# Changing a nanobody at its interface with a ubiquitin-like protein

The target was a ubiquitin-like domain-containing protein from Triticinae.

Target sequence, possibly a single domain: MRIFVEHLTGLTVTFRVYGDYTIFGVKEKVSDELSVCTSQQRLIFKGNQLEDGRTLDDYNVQNDSTLTLVLRLRACQ

Starting nanobody, numbered sequentially along the chain: QVQLQESGGGLVQAGGSLRLSCAASGNIFSLLIMGWYRQAPGKEREFVAAIDVLGNTDYADSVKGRFTISRDNAKNTVYLQMNSLKPEDTAVYYCASTNQRYWGQGTQVTVSS

Predicted complex (target, then binder):
């Protein structure tokens, strides 16, 4: 399926994923595309901060869903 | 691909100031957080400062109050203003993405006493 990840600046990136992808796996894809480390990322969907060990299916993320990306300036691990 | 190029290094007396620039090119609109790092001879590379696209900043304790990171998104350029320089600040300074995938070639800063 196709999902969008949108930063608060309006910058949006697109990923092809499966529902069984972990949230951490999505954050790794974001890291590759936007040059931020996974520990700097929060992903929000329908008001929920998505937990790294859960999957997209666990949150009922569907085709053409948009996840909101929030960044924090913590040290990269 | 992103390419980063530092400039503005040089030799300066202790107590002096330098301003470093980092020009970015390529797919630069994906660079949401940029950082400055430095490496002195025989030491590990260390964090200096970071800035996000919204202008929020963070600094290593050793440079707080002396160094200021800024960015001009229209020019795709990040700056490091270095004031009250000390001999301990002598290093090669690198501009980098905070996931450390993209690095510039570095610019030498030498602070003499």
């Amino acid at each position: 399926m196709r999902i969008f990840v949108e930063h608060l600046t309006g910058l949006t990136v697109t990923f092809r994923v499966y529902g069984d992808y972990t949230i951490f796996g999505v954050k790794e894809k974001v890291s590759d595309e936007l040059s931020v480390c996974t520990s700097q990322q929060r992903l929000i969907f329908k008001g929920n901060q998505l937990e790294d060990g859960r999957t997209l299916d666990d949150y009922n993320v569907q085709n053409d869903s948009t996840l909101t990306l929030v960044l924090r300036l913590r040290a990269c691990q | 691909q992103v390419q980063l190029q530092e400039s503005g290094g040089g030799l300066v007396q202790a107590g002096g100031s330098l301003r470093l620039s980092c020009a970015a090119s390529g797919n630069i609109f994906s660079l949401l957080i940029m950082g400055w790092y430095r490496q002195a001879p025989g030491k590990e590379r260390e964090f200096v400062a970071a800035i996000d696209v919204l202008g929020n900043t963070d600094y290593a304790d050793s440079v707080k109050g002396r160094f200021t990171i800024s960015r001009d998104n229209a020019k795709n350029t990040v700056y490091l203003q270095m004031n009250s320089l000390k001999p301990e600040d002598t290093a090669v300074y690198y501009c980098a993405s905070t996931n450390q995938r993209y690095w510039g070639q570095g610019t030498q800063v030498t602070v003499s006493s």

All structures and outcomes here were computed rather than measured, so real binding may differ.

## 1. D52I and T57F

Both changes lay in the binder's CDR2, where Asp52 rested against the target's Leu73 and Thr57 only grazed it. The mutant ranked worse, and the starting design remained the running best. No reliable binding arrangement emerged, so contacts could not explain why greasier side chains fared poorly beside a leucine.

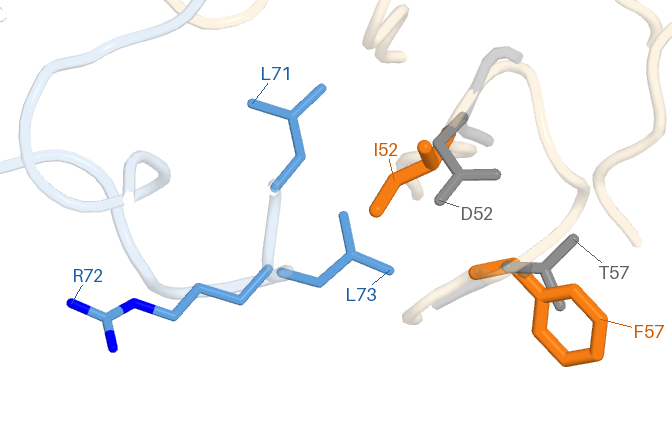
D52I and T57F with the target's Leu71, Arg72 and Leu73; close-ups show old side chains in gray, new ones in orange and target residues in blue. Here and below, any dashes link polar atoms that lie close in one sampled model; a bond that most other predictions lack is treated as absent in the text.

## 2. D52S and N56W

The binder's Asp52, against target Leu73, was shortened to serine, while Asn56, which brushed the same leucine, became tryptophan. Predicted binding was much weaker, and the pair was dropped. The model could not place this nanobody with confidence. Lost packing or the bulky new ring might have been responsible.

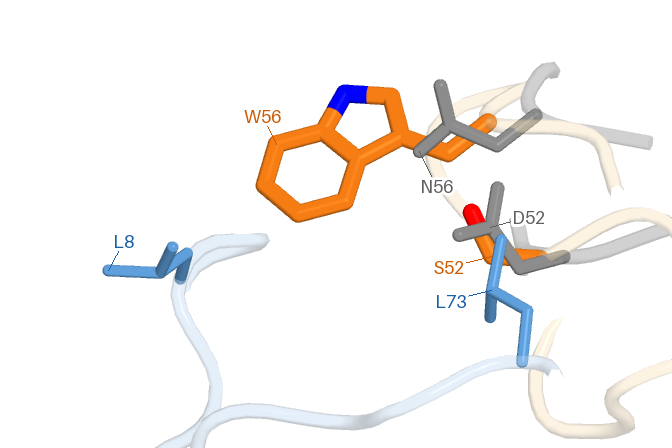
D52S and N56W with the target's Leu8 and Leu73.

## 3. F29R and S30R

In CDR1, Phe29 lightly touched the target's Leu11, while Ser30 hydrogen-bonded to the backbone of target Glu33 and leaned on Leu34. The two arginines were predicted to be helpful, and this mutant became the running best.

Arg29 still only grazed Leu11, but Arg30 lay against Glu33 and Leu34 and formed a salt bridge with Glu33. Positive charge probably suited the acidic end of this target helix, although neither change was tested alone.

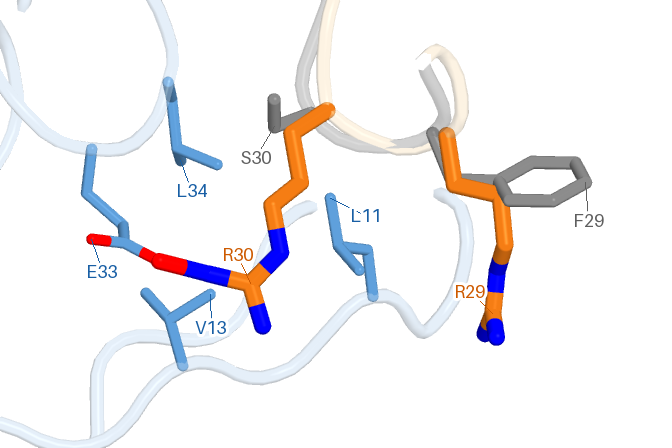
F29R and S30R with the target's Leu11, Val13, Glu33 and Leu34.

## 4. S97N and T98S

In CDR3, Ser97 had little contact with the target's Ser35, and Thr98 hydrogen-bonded to target Gln40. The changes were predicted to be harmless but no improvement, and were not kept.

Both new residues bonded to the backbone of Ser35, and Ser98 retained the Gln40 bond. However, binder Ile33 lost contact with Gln40, and binder Tyr102 with Ser35. Gains and losses may have cancelled.

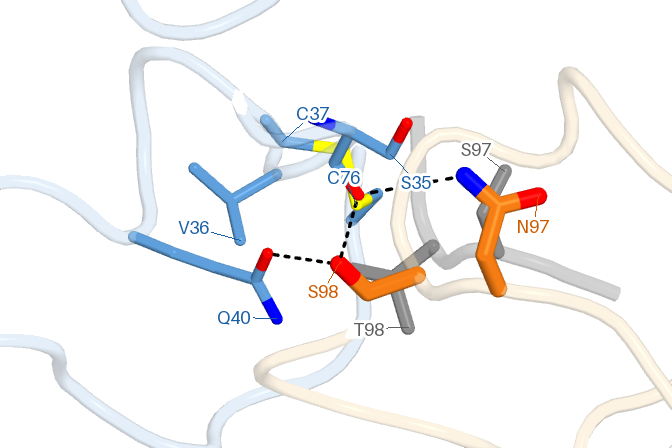
S97N and T98S with the target's Ser35, Val36, Cys37 and Gln40.

## 5. L32Y and N99H

Leu32 of CDR1 nestled among the target's His7, Leu11, Leu34 and Leu71. Asn99 of CDR3 lay along target Ser35, Val36 and Cys37, hydrogen-bonding to the backbones of Ser31 and Ser35. The mutant ranked far worse and was discarded. Its placement on the target was uncertain; one or both rings may have been too large for these closely fitted sites.

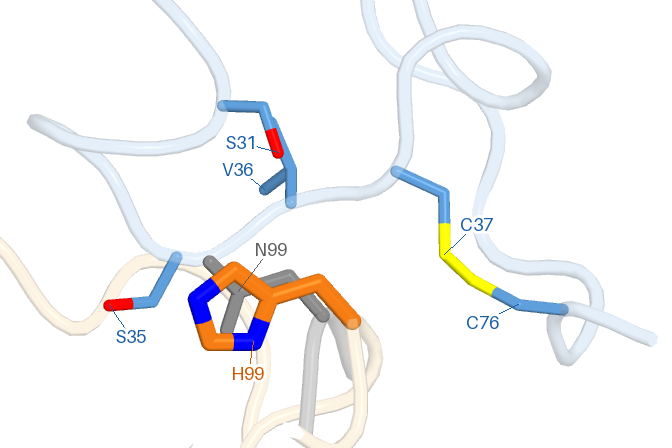
N99H with the target's Ser31, Ser35, Val36 and Cys37.

## 6. D52E and T98S

The binder's Asp52, on target Leu73, was lengthened by one carbon, and Thr98, bonded to target Gln40, lost its methyl group. Predicted binding was stronger, and both changes joined the running best.

Glu52 stayed on Leu73, while Ser98 kept the Gln40 bond and added one to the backbone of target Ser35. The smaller residue may have fitted closer to that loop, but the longer acid could also have contributed.

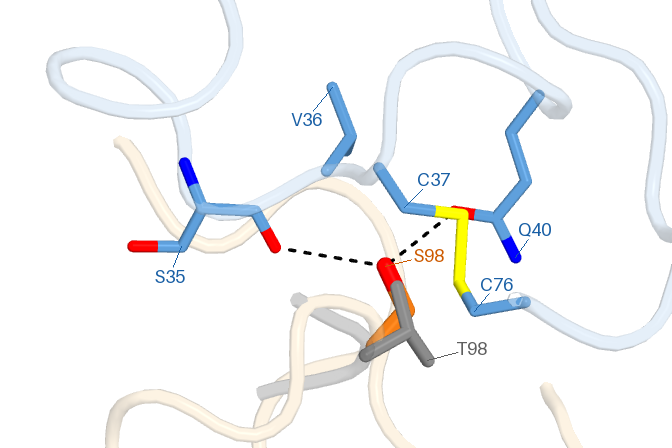
T98S with the target's Ser35, Val36, Cys37 and Gln40.

## 7. L32M and N99D

The binder's Leu32 now touched target His7, Leu34 and Leu71. Asn99 hydrogen-bonded to target Ser31 and Ser35 and lay along Ser35 to Cys37. This mutant ranked better and took over as the running best.

Met32 contacted His7, Leu11 and Leu71, while Asp99 kept only a contact with Ser35. Binder Arg29 settled onto target Leu11 and Leu34, and Val53 onto target Thr9, though Arg30 lost its salt bridge. Flexible methionine may have let the binder sit better on this largely hydrophobic patch, but its share could not be separated from that of Asp99.

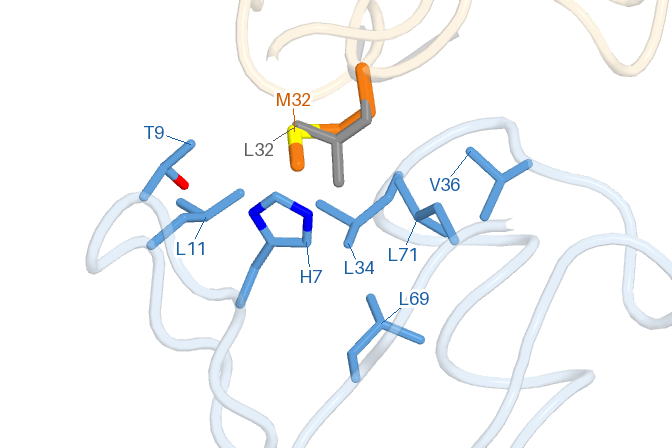
L32M with the target's His7, Leu11, Leu34 and Leu71.

## 8. V53S and R101K

Val53 of CDR2 rested on the target's Thr9. Arg101 of CDR3 held target Asp32 through a salt bridge and a hydrogen bond to its backbone. The pair was predicted to be very harmful and was rejected.

Ser53 only skimmed target His7 and Thr9. Lys101 preserved the salt bridge but not the backbone bond, and binder Arg29 left target Leu34. Keeping the charge was not enough: valine's packing, arginine's broader hydrogen bonding, or both probably mattered.

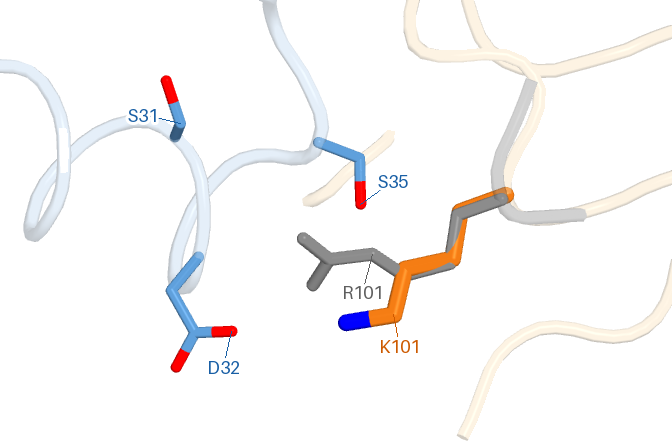
R101K with the target's Ser31, Asp32 and Ser35.

## 9. D99F

The binder's Asp99, which lay against target Ser35, alone became phenylalanine. Predicted binding fell sharply, so aspartate stayed. The model found no convincing complex. Together with the earlier histidine mutant, this suggested that position 99 needed a small polar residue and had little room for a ring.

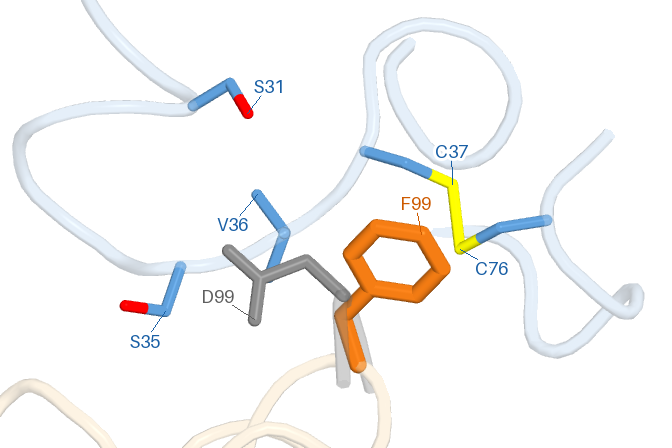
D99F with the target's Ser31, Ser35, Val36 and Cys37.

## 10. I33W and S97Q

Ile33 of CDR1 sat among the target's Val36, Gln40, Leu71 and Leu73, while Ser97 was at the fringe of target Ser35. The mutant ranked much worse and was set aside.

Trp33 gave up those contacts, instead bonding to the backbone of Leu73 and touching target Ala75. Gln97 leaned on Ser35, but binder Arg29, Arg101 and Tyr102 all lost interactions. Tryptophan may have been too big for the space isoleucine filled, although the glutamine could have shared the blame.

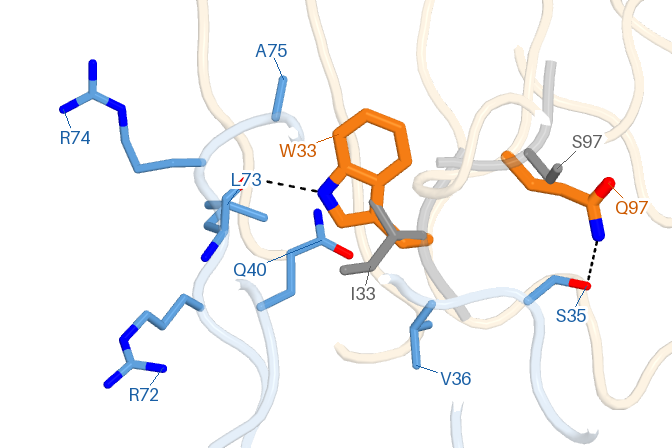
I33W and S97Q with the target's Ser35, Val36, Gln40, Leu73 and Ala75.

## 11. S97R and Y102F

Both CDR3 residues faced the target's Ser35, with Ser97 brushing it and Tyr102 resting on it. Predicted binding was far weaker, leaving the running best unchanged.

Arg97 hydrogen-bonded to Ser35, but Phe102 made no lasting contact. Binder Arg29 lost its hold on target Leu11, Glu33 and Leu34, with Arg30 taking over the salt bridge. The new bond apparently did not repay the disturbance to CDR1 or the missing tyrosine hydroxyl.

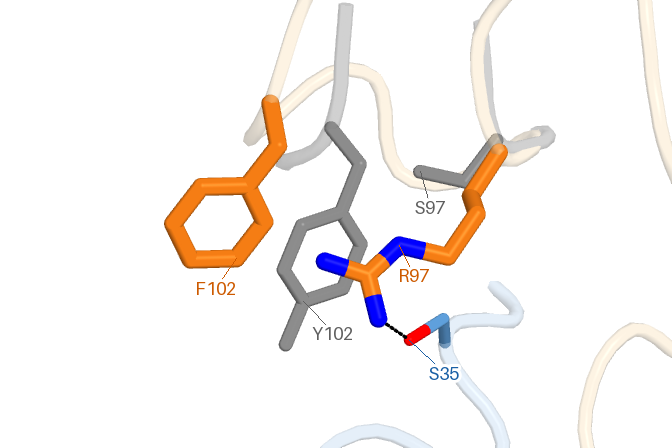
S97R and Y102F with the target's Ser35.

## 12. L31I and A50E

Leu31 of CDR1 had only marginal contact with the target's Leu34, as did Ala50 of CDR2 with target Leu73. The changes were predicted to be harmful and were not carried forward.

The nanobody bound in a different orientation. Glu50 formed a salt bridge with target Arg72 and bonded to the backbone of Leu73, while Ile31 had no consistent partner. The attractive charge pair may have come at the expense of a better overall fit.

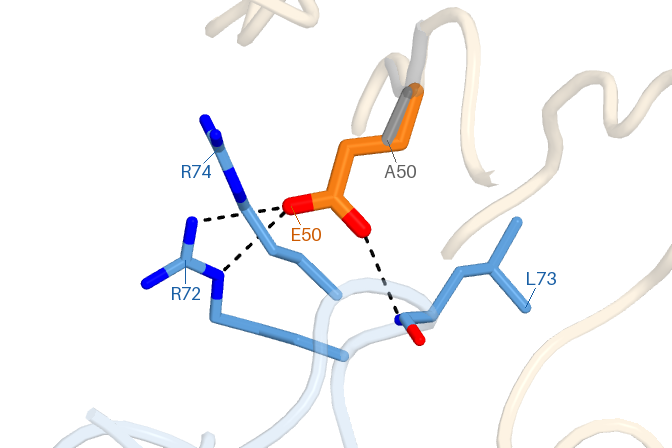
A50E with the target's Arg72, Leu73 and Arg74, the old binder overlaid on the new pose.

## 13. S97N

The binder's Ser97, still just grazing target Ser35, was changed by itself to asparagine. The mutant ranked better and became the running best.

Asn97 hydrogen-bonded to Ser35, and binder Asp99 gained a backbone-to-backbone bond with it. Ser98 picked up target Val36 and now used its own backbone to bond to Gln40. Binder Ile33 lost Val36, and Arg101 its bond to the backbone of target Asp32.

Asparagine seemed long enough to reach Ser35 without crowding, whereas glutamine and arginine had appeared in much poorer mutants. It had brought no gain alongside T98S in mutant 4, so its benefit probably depended on the changes adopted since at positions 32, 52 or 99.

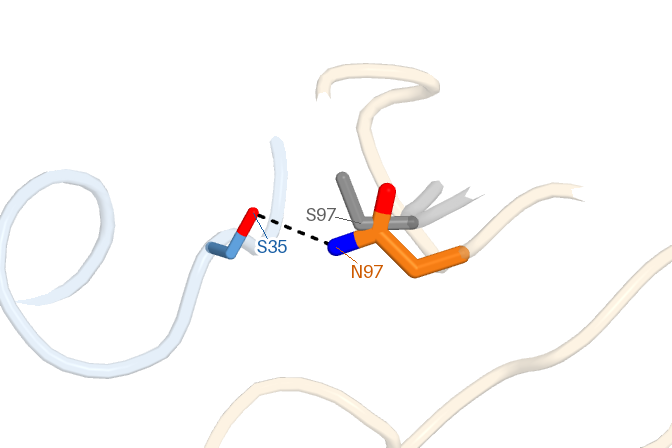
S97N with the target's Ser35.

## 14. E52F and S98N

The binder's Glu52 lay on target Leu73, and Ser98 touched target Val36 while bonding to Ser35 and Gln40. Predicted binding weakened greatly, and neither change was kept.

Phe52 spread across target Leu71, Arg72 and Leu73, but binder Ile33 lost Gln40 and Leu71, and Leu54 lost target Leu8. Asn98 bonded only to Gln40. The larger residues may have displaced useful contacts as they made their own.

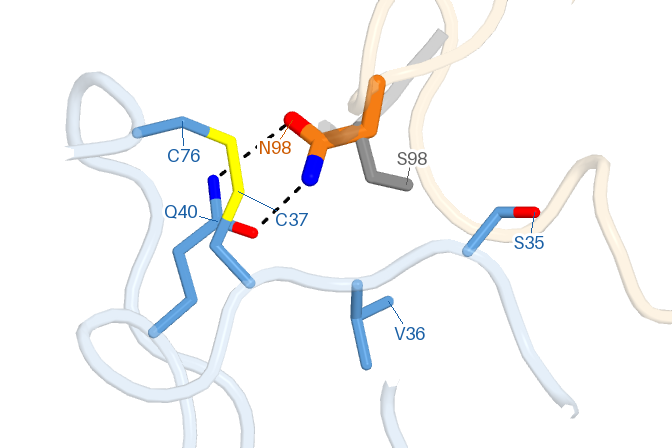
S98N with the target's Ser35, Val36, Cys37 and Gln40.

## 15. S98I

The binder's Ser98, which linked target Ser35, Val36 and Gln40, became isoleucine. This single change was predicted to be strongly harmful, so serine remained.

Ile98 touched Gln40 and target Cys76 but made no hydrogen bonds, and neighbouring Asn97 and Asp99 each lost a bond to Ser35. Since threonine had been tolerated here, a small hydroxyl-bearing side chain probably helped hold CDR3 against the target loop.

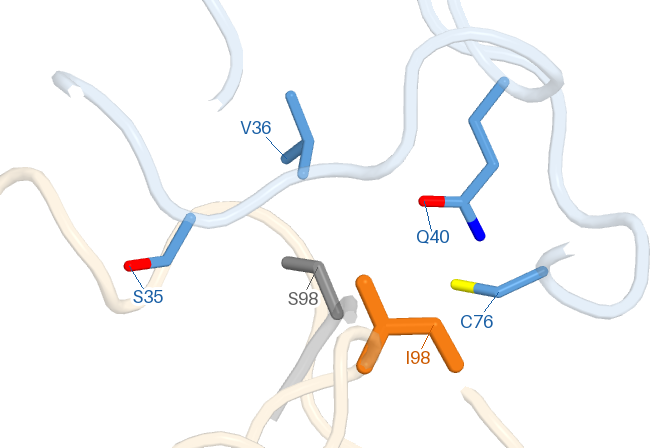
S98I with the target's Ser35, Val36, Gln40 and Cys76.

## 16. R30N and Y102L

The binder's Arg30 bonded to the backbone of target Asp32 and lay over Leu34 and Ser35, while Tyr102 now only brushed Ser35. The mutant ranked far below the running best and was dropped.

Asn30 made just a hydrogen bond to Ser35, and Leu102 had no stable contact. Binder Arg29, Ile33 and Asn97 also lost interactions. Arginine's reach may have been missed, or tyrosine may have supported the shape of CDR3.

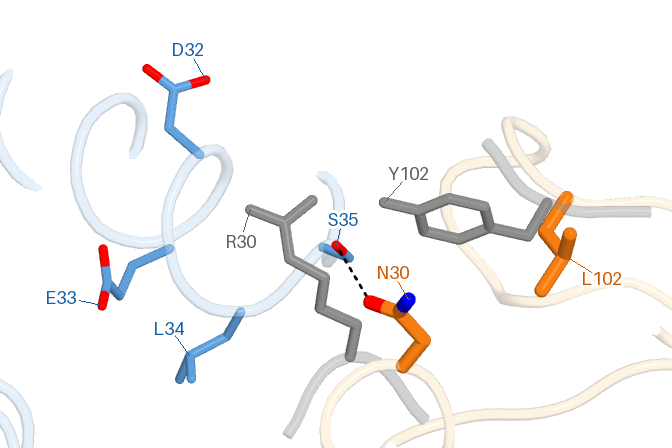
R30N and Y102L with the target's Asp32, Glu33, Leu34 and Ser35.

## 17. R29N and T57I

The binder's Arg29 lay across target Leu11, Glu33 and Leu34, forming a salt bridge with Glu33. Thr57 hardly reached target Leu73. Predicted binding was essentially unchanged, and the running best stood.

Asn29 kept only Leu11, and Ile57 remained peripheral. The salt bridge therefore seemed dispensable, perhaps because exposed charges gain little by pairing in water, unless isoleucine compensated in a way the contacts did not show.

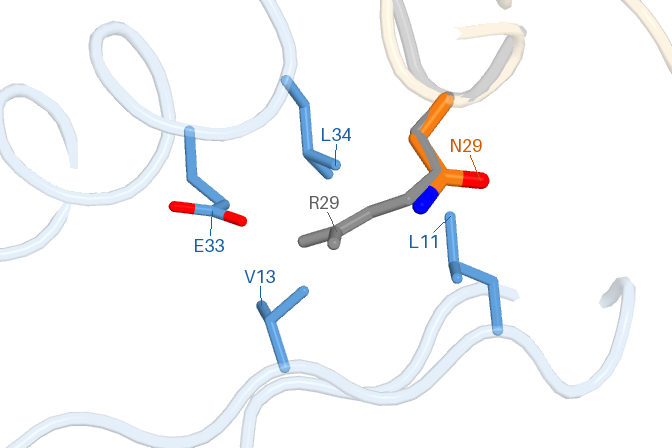
R29N with the target's Leu11, Val13, Glu33 and Leu34.

## 18. R29P and Y102F

The binder's Arg29, spanning target Leu11, Glu33 and Leu34, became proline, and Tyr102, at the edge of target Ser35, lost its hydroxyl. The mutant ranked much worse and was rejected.

Pro29 only skimmed Leu34, Phe102 still brushed Ser35, and binder Val53 left target Thr9. Because the asparagine mutant had tolerated losing the charge, proline's rigid backbone or the missing hydroxyl was the likelier cause. Every mutant replacing Tyr102 fared badly, though always with a second change.

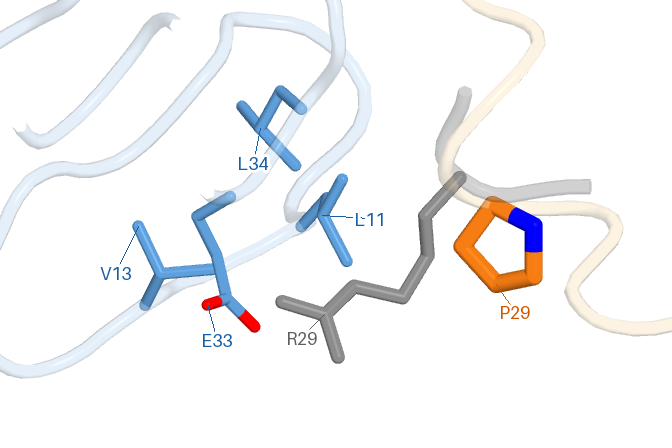
R29P with the target's Leu11, Val13, Glu33 and Leu34.

## 19. R101G

The binder's Arg101 now bonded to the backbone of target Ser31 and rested on Ser35. Replacing it with glycine was predicted to be very harmful, and arginine was retained. No dependable binding mode was found. Glycine removed the side chain and may have loosened CDR3; with the earlier lysine mutant, this suggested that arginine offered more than charge.

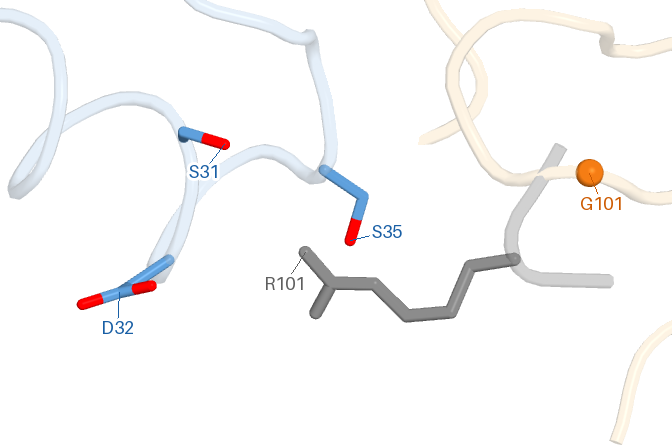
R101G with the target's Ser31, Asp32 and Ser35.

## The resulting design and what the target wants

The best design was mutant 13, carrying F29R, S30R, L32M, D52E, S97N, T98S and N99D. It ranked far better than the start, with a confidently predicted interface.

Final sequence: QVQLQESGGGLVQAGGSLRLSCAASGNIRRLMIMGWYRQAPGKEREFVAAIEVLGNTDYADSVKGRFTISRDNAKNTVYLQMNSLKPEDTAVYYCANSDQRYWGQGTQVTVSS

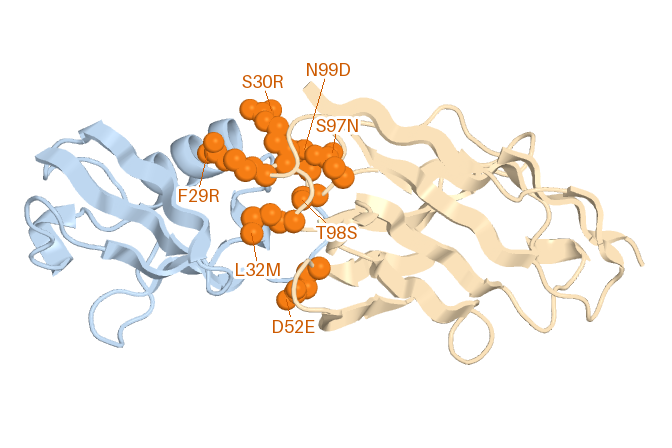
The whole final complex, with the target in pale blue, the binder in pale orange and side chains that differ from the start as orange spheres.

The predictions favored compact polar residues along the target's Ser35 to Gln40 stretch. Binder Asn97, Ser98 and Asp99 all hydrogen-bonded to Ser35, with Arg101 reaching the backbone of target Ser31. Single changes gave the firmest evidence: asparagine was preferred to serine at 97, while isoleucine at 98, phenylalanine at 99 and glycine at 101 were each very harmful.

On the target's His7, Leu11, Leu71 and Leu73 surface, the predictions favored medium-sized, nonaromatic hydrophobic residues, namely binder Met32 and Ile33. Val53 and Leu54 covered the target loop around Thr9, and an acid at 52 appeared preferable beside Leu73. Near the target's Asp32 and Glu33, binder Arg30 was favored, while position 29 also accepted asparagine. These preferences came from paired changes and were less certain.

The predictions argued against adding bulky rings at binder positions 32, 33, 52 and 99, placing proline at 29, or replacing Tyr102, though only position 99 was tested alone. Above all, they favored keeping CDR1 and CDR3 seated together over gaining a contact that unsettled either loop.